The surface covered by the binder was a mostly helical stretch of an FCD domain-containing protein from Sandaracinus amylolyticus, where aromatic and aliphatic side chains lay among charged ones. The binder was a 63-residue miniprotein with two helices joined by a loop. All structures and binding changes described here were computed, and none was measured.

Target sequence: MSAIPASARAARIIERTRAELAEETVTRELAKDAERWAPWGDVARVRCLEDTQFHLTFLVAALTMGQTSLFTDYVAWLVPMLESRKVMRDDVIENFRVLAEVLRERLATDEADAVIALLDAGTERALAL

Starting binder, the initial lead: SEAAERFLRVFARMFDHYVLGGNYYTGNDDISDDEIRRSAKSLSRFPKKFLKVFLKAEKRLSQ

A model of the two together, with the target as the first chain:
Amino acid sequence: MSAIPASARAARIIERTRAELAEETVTRELAKDAERWAPWGDVARVRCLEDTQFHLTFLVAALTMGQTSLFTDYVAWLVPMLESRKVMRDDVIENFRVLAEVLRERLATDEADAVIALLDAGTERALAL
Amino acid sequence: SEAAERFLRVFARMFDHYVLGGNYYTGNDDISDDEIRRSAKSLSRFPKKFLKVFLKAEKRLSQ
């Protein structure tokens, strides 16, 4: 029935389909802004895929524990580290936006709302750095 | 424990990806030794900060 909270249901689906979610997100993101990523060649896909899977790992933990700070603290570490590698804060925010689109398509409305709230909190944290 | 091993594998992949493979993003030597050292130091704090919470999350996820 609906005894299992939406966040817990979202976490279980994301954990089971993490690789598929990441593949779909990256494919969509690279197609959306091919000119931005063209100088990176095949490396863009490989690196973005790994990043997206890490995002999903920390999203699952945050959903499971009901702790927004698990994700936002991860973002606070991630953004400066990526910027030192020329992946800018706006690139991270765009990745979150595309991931939210994919999640909205794959999850029930209440499940998607739970995970997208975390992505929005992560975006807010990234902008406040 | 099994949850702890999974967490350590995630951490090892992050270390490999962000610290050891950091120059993949640029394709050359744009990243200084100091930046690599800072990244390694920053990432090494993740296990201490998150381990207990991550273990609890893994247990709940498996229920």

The first trial combined p.His17Tyr, p.Tyr18Trp and p.Leu61Phe. Compared with the current lead, this binder showed a predicted loss of affinity. The swaps put larger aromatic rings in both helices, but neither the start nor the variant could be placed reliably on the target, so no contact explained the loss.

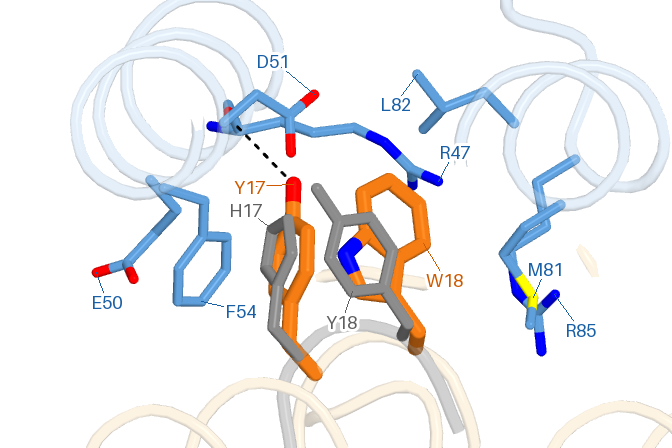
Binder swaps p.Tyr18Trp and p.His17Tyr near target Arg47, Phe54 and Arg85, with old side chains gray, new ones orange and target residues blue. Throughout, dashed lines are the polar contacts of just the one model drawn; a bond that most other predictions lack is treated as absent in the text.

With p.His17Phe, p.Leu61Arg and p.Gln63Arg, the modelled grip on the target was looser than before. The first helix lost a hydrogen-bonding ring and the binder's far end gained positive charge, while its placement stayed uncertain.

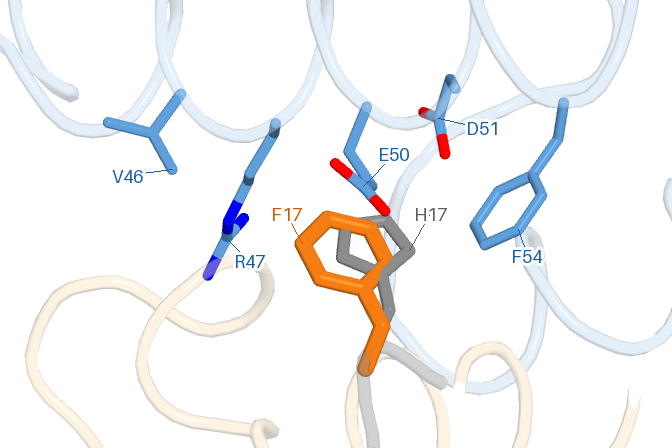
Binder swap p.His17Phe beside target Arg47, Glu50, Asp51 and Phe54.

On the next prediction, p.Ile31Asp made binding weaker. It replaced a hydrophobic loop residue with an acid, without yielding a dependable binding mode.

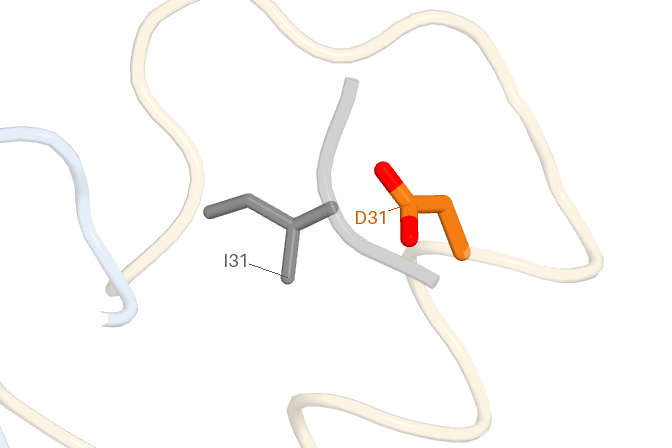
Binder swap p.Ile31Asp, with the old binder overlaid on the new pose and no target residue close enough to draw.

Against the current lead, p.Tyr24Pro likely lost on predicted binding. Proline removed an aromatic ring and a backbone hydrogen-bond donor from the loop, though the complex was too ill-defined to show whether either mattered.

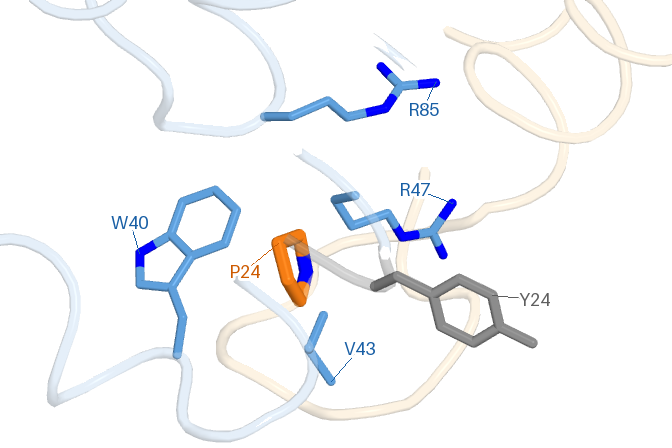
Binder swap p.Tyr24Pro near target Trp40, Val43, Arg47 and Arg85.

Computed affinity after p.Met14Leu, p.Phe54Trp and p.Arg60Ser stood below that of the current lead. These swaps reshaped hydrophobic side chains in both helices and removed a charge, again leaving no trustworthy contacts to interpret.

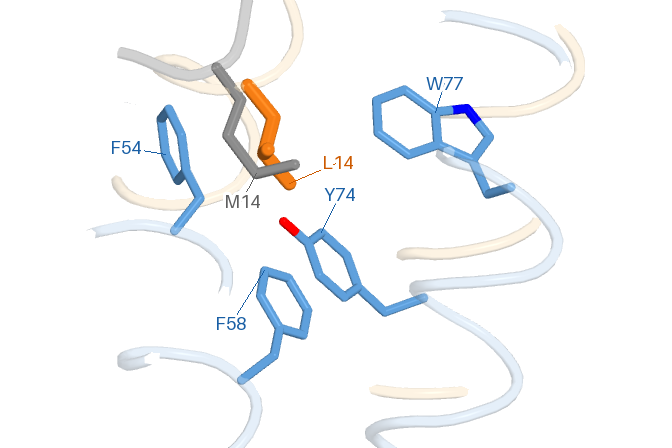
Binder swap p.Met14Leu among target Phe54, Phe58, Tyr74 and Trp77.

With p.His17Asp alone, predicted affinity fell. A short acid was thus a poorer choice than histidine at this first-helix position, for reasons the unsettled model could not reveal.

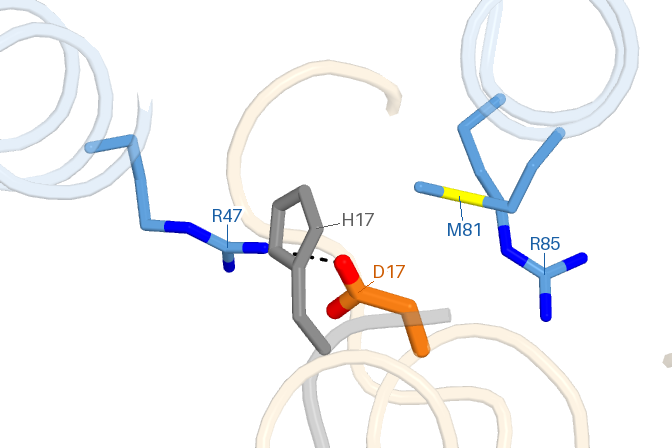
Binder swap p.His17Asp near target Arg47, Met81 and Arg85, with the old binder overlaid on the new pose.

In comparison to the current lead, the binder carrying p.Tyr24Asp, p.Phe46Met and p.Arg60Glu showed a drop in expected affinity. It gave up aromatic rings in the loop and second helix and became more acidic. Its position remained doubtful, and the starting design stayed the lead.

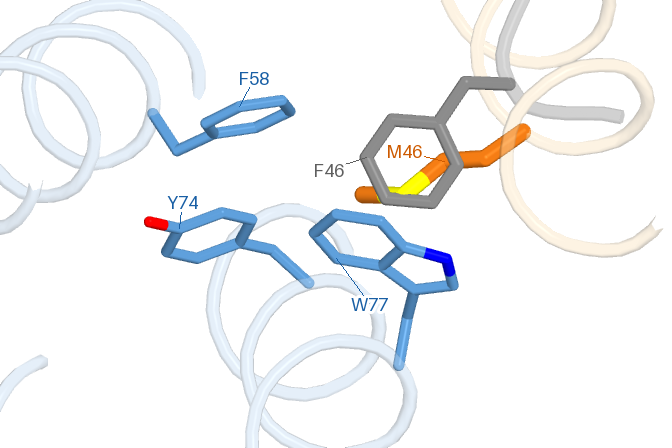
Binder swap p.Phe46Met beside target Phe58, Tyr74 and Trp77.

The p.Tyr18Phe variant's predicted grip was tighter than before, and it became the current lead. Removing a single hydroxyl from the first helix gave a well-defined complex. Binder Phe18 nestled among target Phe54, Trp77, Leu78, Met81 and Leu82, and its backbone hydrogen-bonded to target Arg85. Burying a hydroxyl without a partner is costly, which probably explained why this oily pocket preferred phenylalanine.

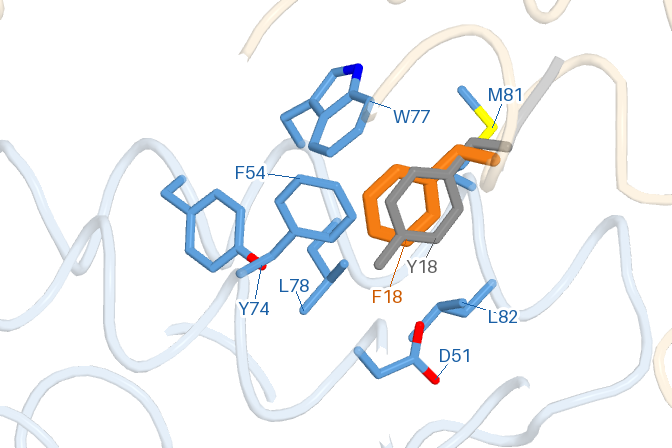
Binder swap p.Tyr18Phe amid target Phe54, Trp77, Leu78, Met81 and Leu82.

Together, p.Phe18Trp, p.Gly22Asp and p.Tyr24Arg made predicted binding much weaker. In the lead, binder Phe18 had filled its pocket and the Gly22 backbone had hydrogen-bonded to target Arg47. Binder Tyr24 had lain against target Trp40, Arg47, Asp51, Leu82, Arg85 and Val87, with hydrogen bonds to Asp51 and, backbone to backbone, to Arg85. The variant had no reliable placement. Tryptophan may have been too bulky, aspartate too restrictive for the turn, or arginine ill-suited to a site flanked by arginines.

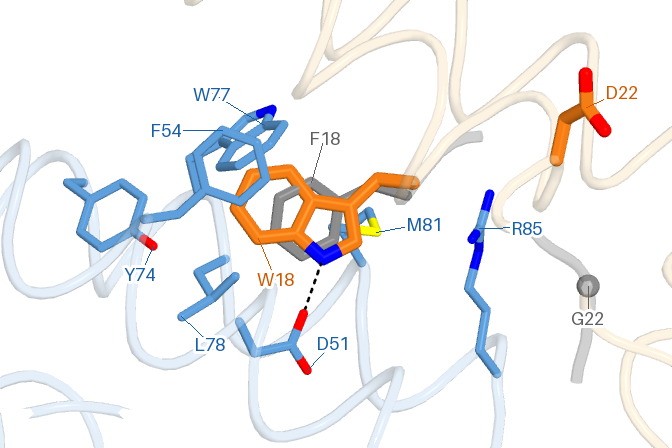
Binder swaps p.Phe18Trp and p.Gly22Asp near target Asp51, Phe54, Trp77 and Arg85.

Set against the current lead, p.Gly21Ser, p.Asn23Ser and p.Tyr24Glu likely lost on modelled binding by a wide margin. Binder Gly21, at the end of the first helix, had made a backbone hydrogen bond to target Arg47, and binder Asn23 had touched target Lys86. The binding mode became uncertain again. Losing the tyrosine ring was a plausible cause, as was losing glycine's freedom to turn, but the swaps could not be separated.

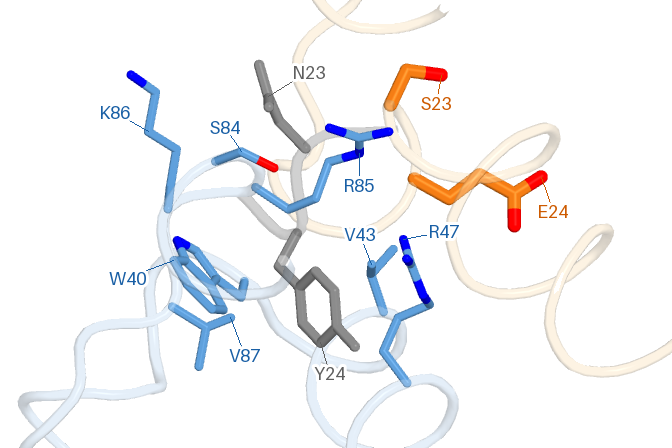
Binder swaps p.Tyr24Glu and p.Asn23Ser near target Arg47, Arg85, Lys86 and Val87, with the variant overlaid on the earlier pose.

Predicted affinity after p.Asn23Asp, p.Ile31Leu and p.Val53Thr stood far above that of the current lead, and all three were carried forward. Binder Asp23 added a salt bridge to the existing contact with target Lys86, while binder Leu31 rested on target Arg85 as isoleucine had. In the second helix, Thr53 kept valine's contact with target Leu70 but left Met65.

The helices also shifted their contacts. Binder Phe7 met target Thr57, Phe58 and Ala61, as binder Phe54 left target Thr57 and Phe58, and binder Phe50 left target Asp73. Charge pairing and this repacking may both have helped, but no single swap could be credited.

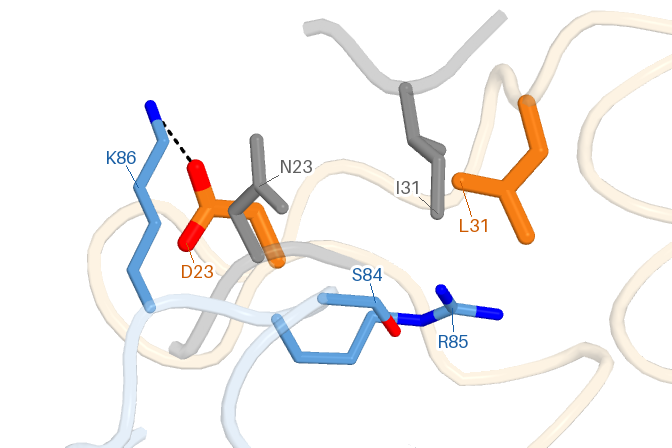
Binder swaps p.Asn23Asp and p.Ile31Leu beside target Ser84, Arg85 and Lys86.

With p.Glu5Leu, p.Ser44Ala and p.Pro47Ala, computed affinity rose sharply, and this variant took over as lead. None of these helical positions touched the target consistently, before or after. Elsewhere, binder Glu35 gained a salt bridge with target Arg85, and binder Thr53 reached target Gln67. Alanine and leucine favor helices, particularly compared with serine and proline, so the swaps may have steadied the scaffold that presented the contacting residues.

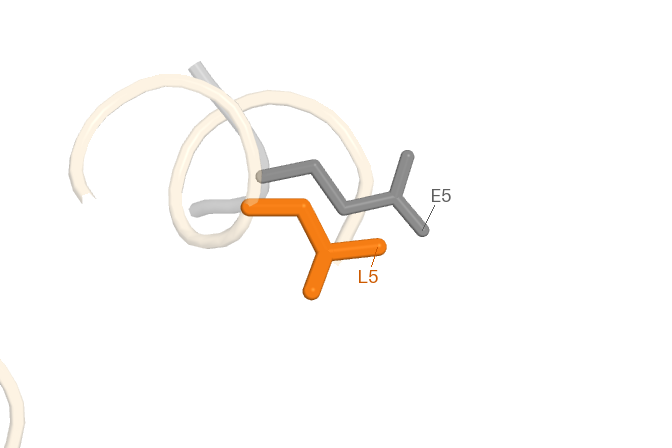
Binder swap p.Glu5Leu, with no target residue near enough to draw.

Relative to the current lead, the binder carrying p.Phe7Tyr, p.Leu43Ile and p.Leu61Arg showed a predicted loss of affinity. Binder Tyr7 kept target Ala61 but lost Thr57 and Phe58, perhaps because its hydroxyl suited that largely nonpolar patch poorly. Binder Ile43 still touched target Trp77, and binder Arg61 stayed on target Met65 while adding a hydrogen bond to the Thr64 backbone. Farther away, binder Val19 and Tyr24 lost their backbone bonds to target Arg85, and binder Asp23 parted from target Lys86.

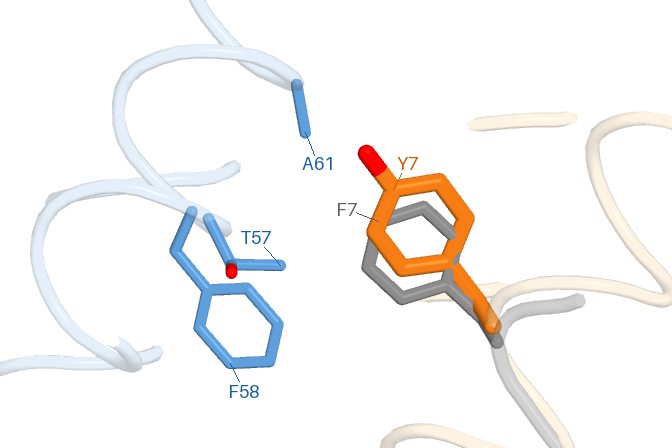
Binder swap p.Phe7Tyr beside target Thr57, Phe58 and Ala61.

With p.Asp23Gln, p.Arg60His and p.Leu61Arg, the expected grip was looser than before. Neutral binder Gln23 did not hold target Lys86, and the shorter binder His60 lost arginine's hydrogen bond to the target Met65 backbone. Binder Arg61 again bonded to target Thr64, and binder Ala57 picked up target Gln67. However, hydrogen bonds from binder Val19, Gly22 and Tyr24 to target Arg85, Arg47 and Asp51, respectively, disappeared. Gains at the helix end apparently did not repay losses around the loop.

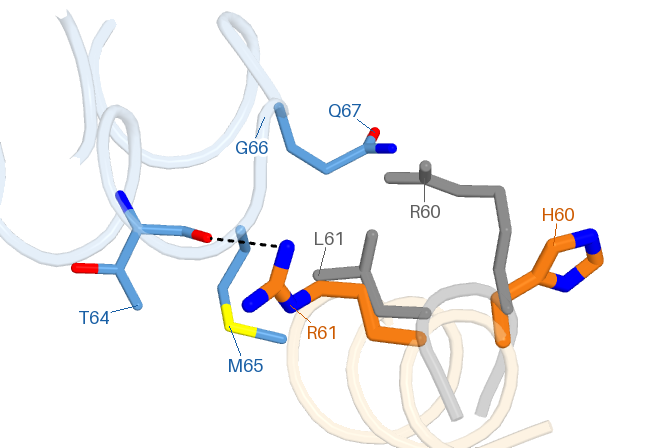
Binder swaps p.Leu61Arg and p.Arg60His near target Thr64, Met65, Gly66 and Gln67.

The combination of p.Tyr25Phe, p.Asp29Asn and p.Thr53Val left predicted binding about the same, and was not kept. In the loop, binder Phe25 retained the contact with target Trp40 and added Lys86, while position 29 stayed without a steady partner. Binder Val53 touched target Gln67 and Leu70 just as threonine had. Barring offsetting effects, neither the tyrosine nor the threonine hydroxyl seemed important.

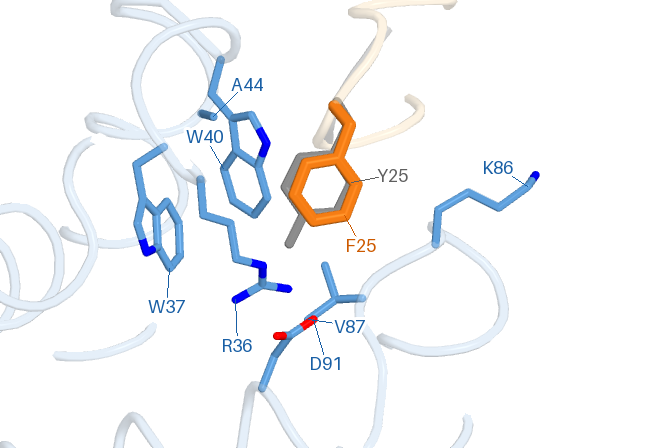
Binder swap p.Tyr25Phe near target Trp37, Trp40, Lys86 and Val87.

Against the current lead, p.Phe18Arg, p.Tyr24Trp and p.Leu43Arg likely lost heavily on predicted binding. Binder Arg18 abandoned the hydrophobic pocket, where a charge would be expensive to bury. Binder Trp24 touched only target Val43, forfeiting the tyrosine's packing and hydrogen bonds. Binder Arg43 still met target Trp77, as did binder Phe15 now, but binder Met14 lost target Tyr74 and binder His17 lost target Arg47. Disturbing positions 18 and 24 together probably unseated this part of the interface.

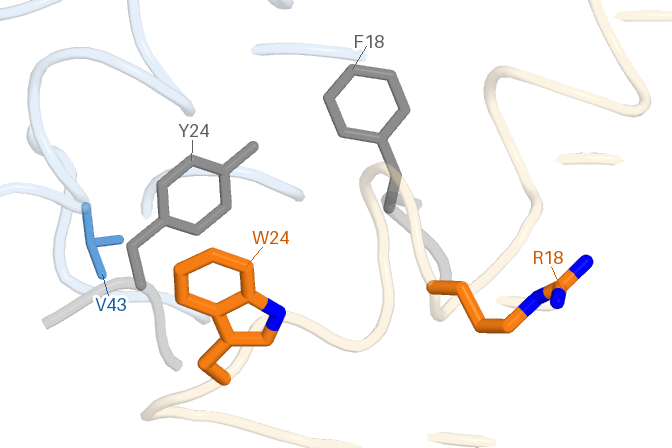
Binder swaps p.Phe18Arg and p.Tyr24Trp with target Val43, the old binder overlaid on the new pose.

The best design overall carried p.Glu5Leu, p.Tyr18Phe, p.Asn23Asp, p.Ile31Leu, p.Ser44Ala, p.Pro47Ala and p.Val53Thr. It was predicted to bind far better than the start, through a confidently modelled interface.

Final binder: SEAALRFLRVFARMFDHFVLGGDYYTGNDDLSDDEIRRSAKSLARFAKKFLKTFLKAEKRLSQ

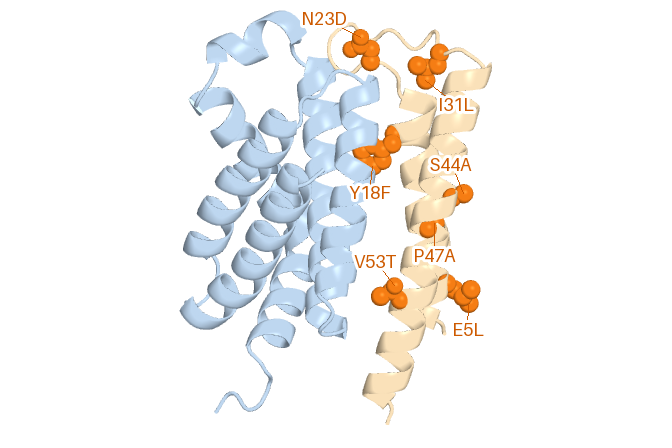
The whole final complex, with the target pale blue, the binder pale orange and side chains that differ from the start as orange spheres.

For this target, the predictions favored a nonpolar ring of modest size at binder position 18, set among target Phe54, Trp77, Leu78, Met81 and Leu82. Phenylalanine there was the only gain traced to a single swap. Hydrophobic binder residues Phe7, Val10, Phe11, Met14, Phe46 and Phe50 extended the interface around target Phe58, while binder Phe54 and Leu61 covered target Met65.

At the polar end, the models favored binder Tyr24 and His17, both hydrogen-bonded to target Asp51, with glycines in the neighboring turn. Acids at binder positions 23 and 35 complemented target Lys86 and Arg85, although the Asp23 salt bridge did not persist in the final model. Binder Arg60 reached the target Met65 backbone, and helix-forming residues appeared useful away from the interface.

The predictions argued against polar, charged or larger groups at binder position 18, and against replacing Tyr24 or His17. They also disfavored variants that added a hydroxyl at position 7 or arginine at 61, though those swaps were only tried alongside others.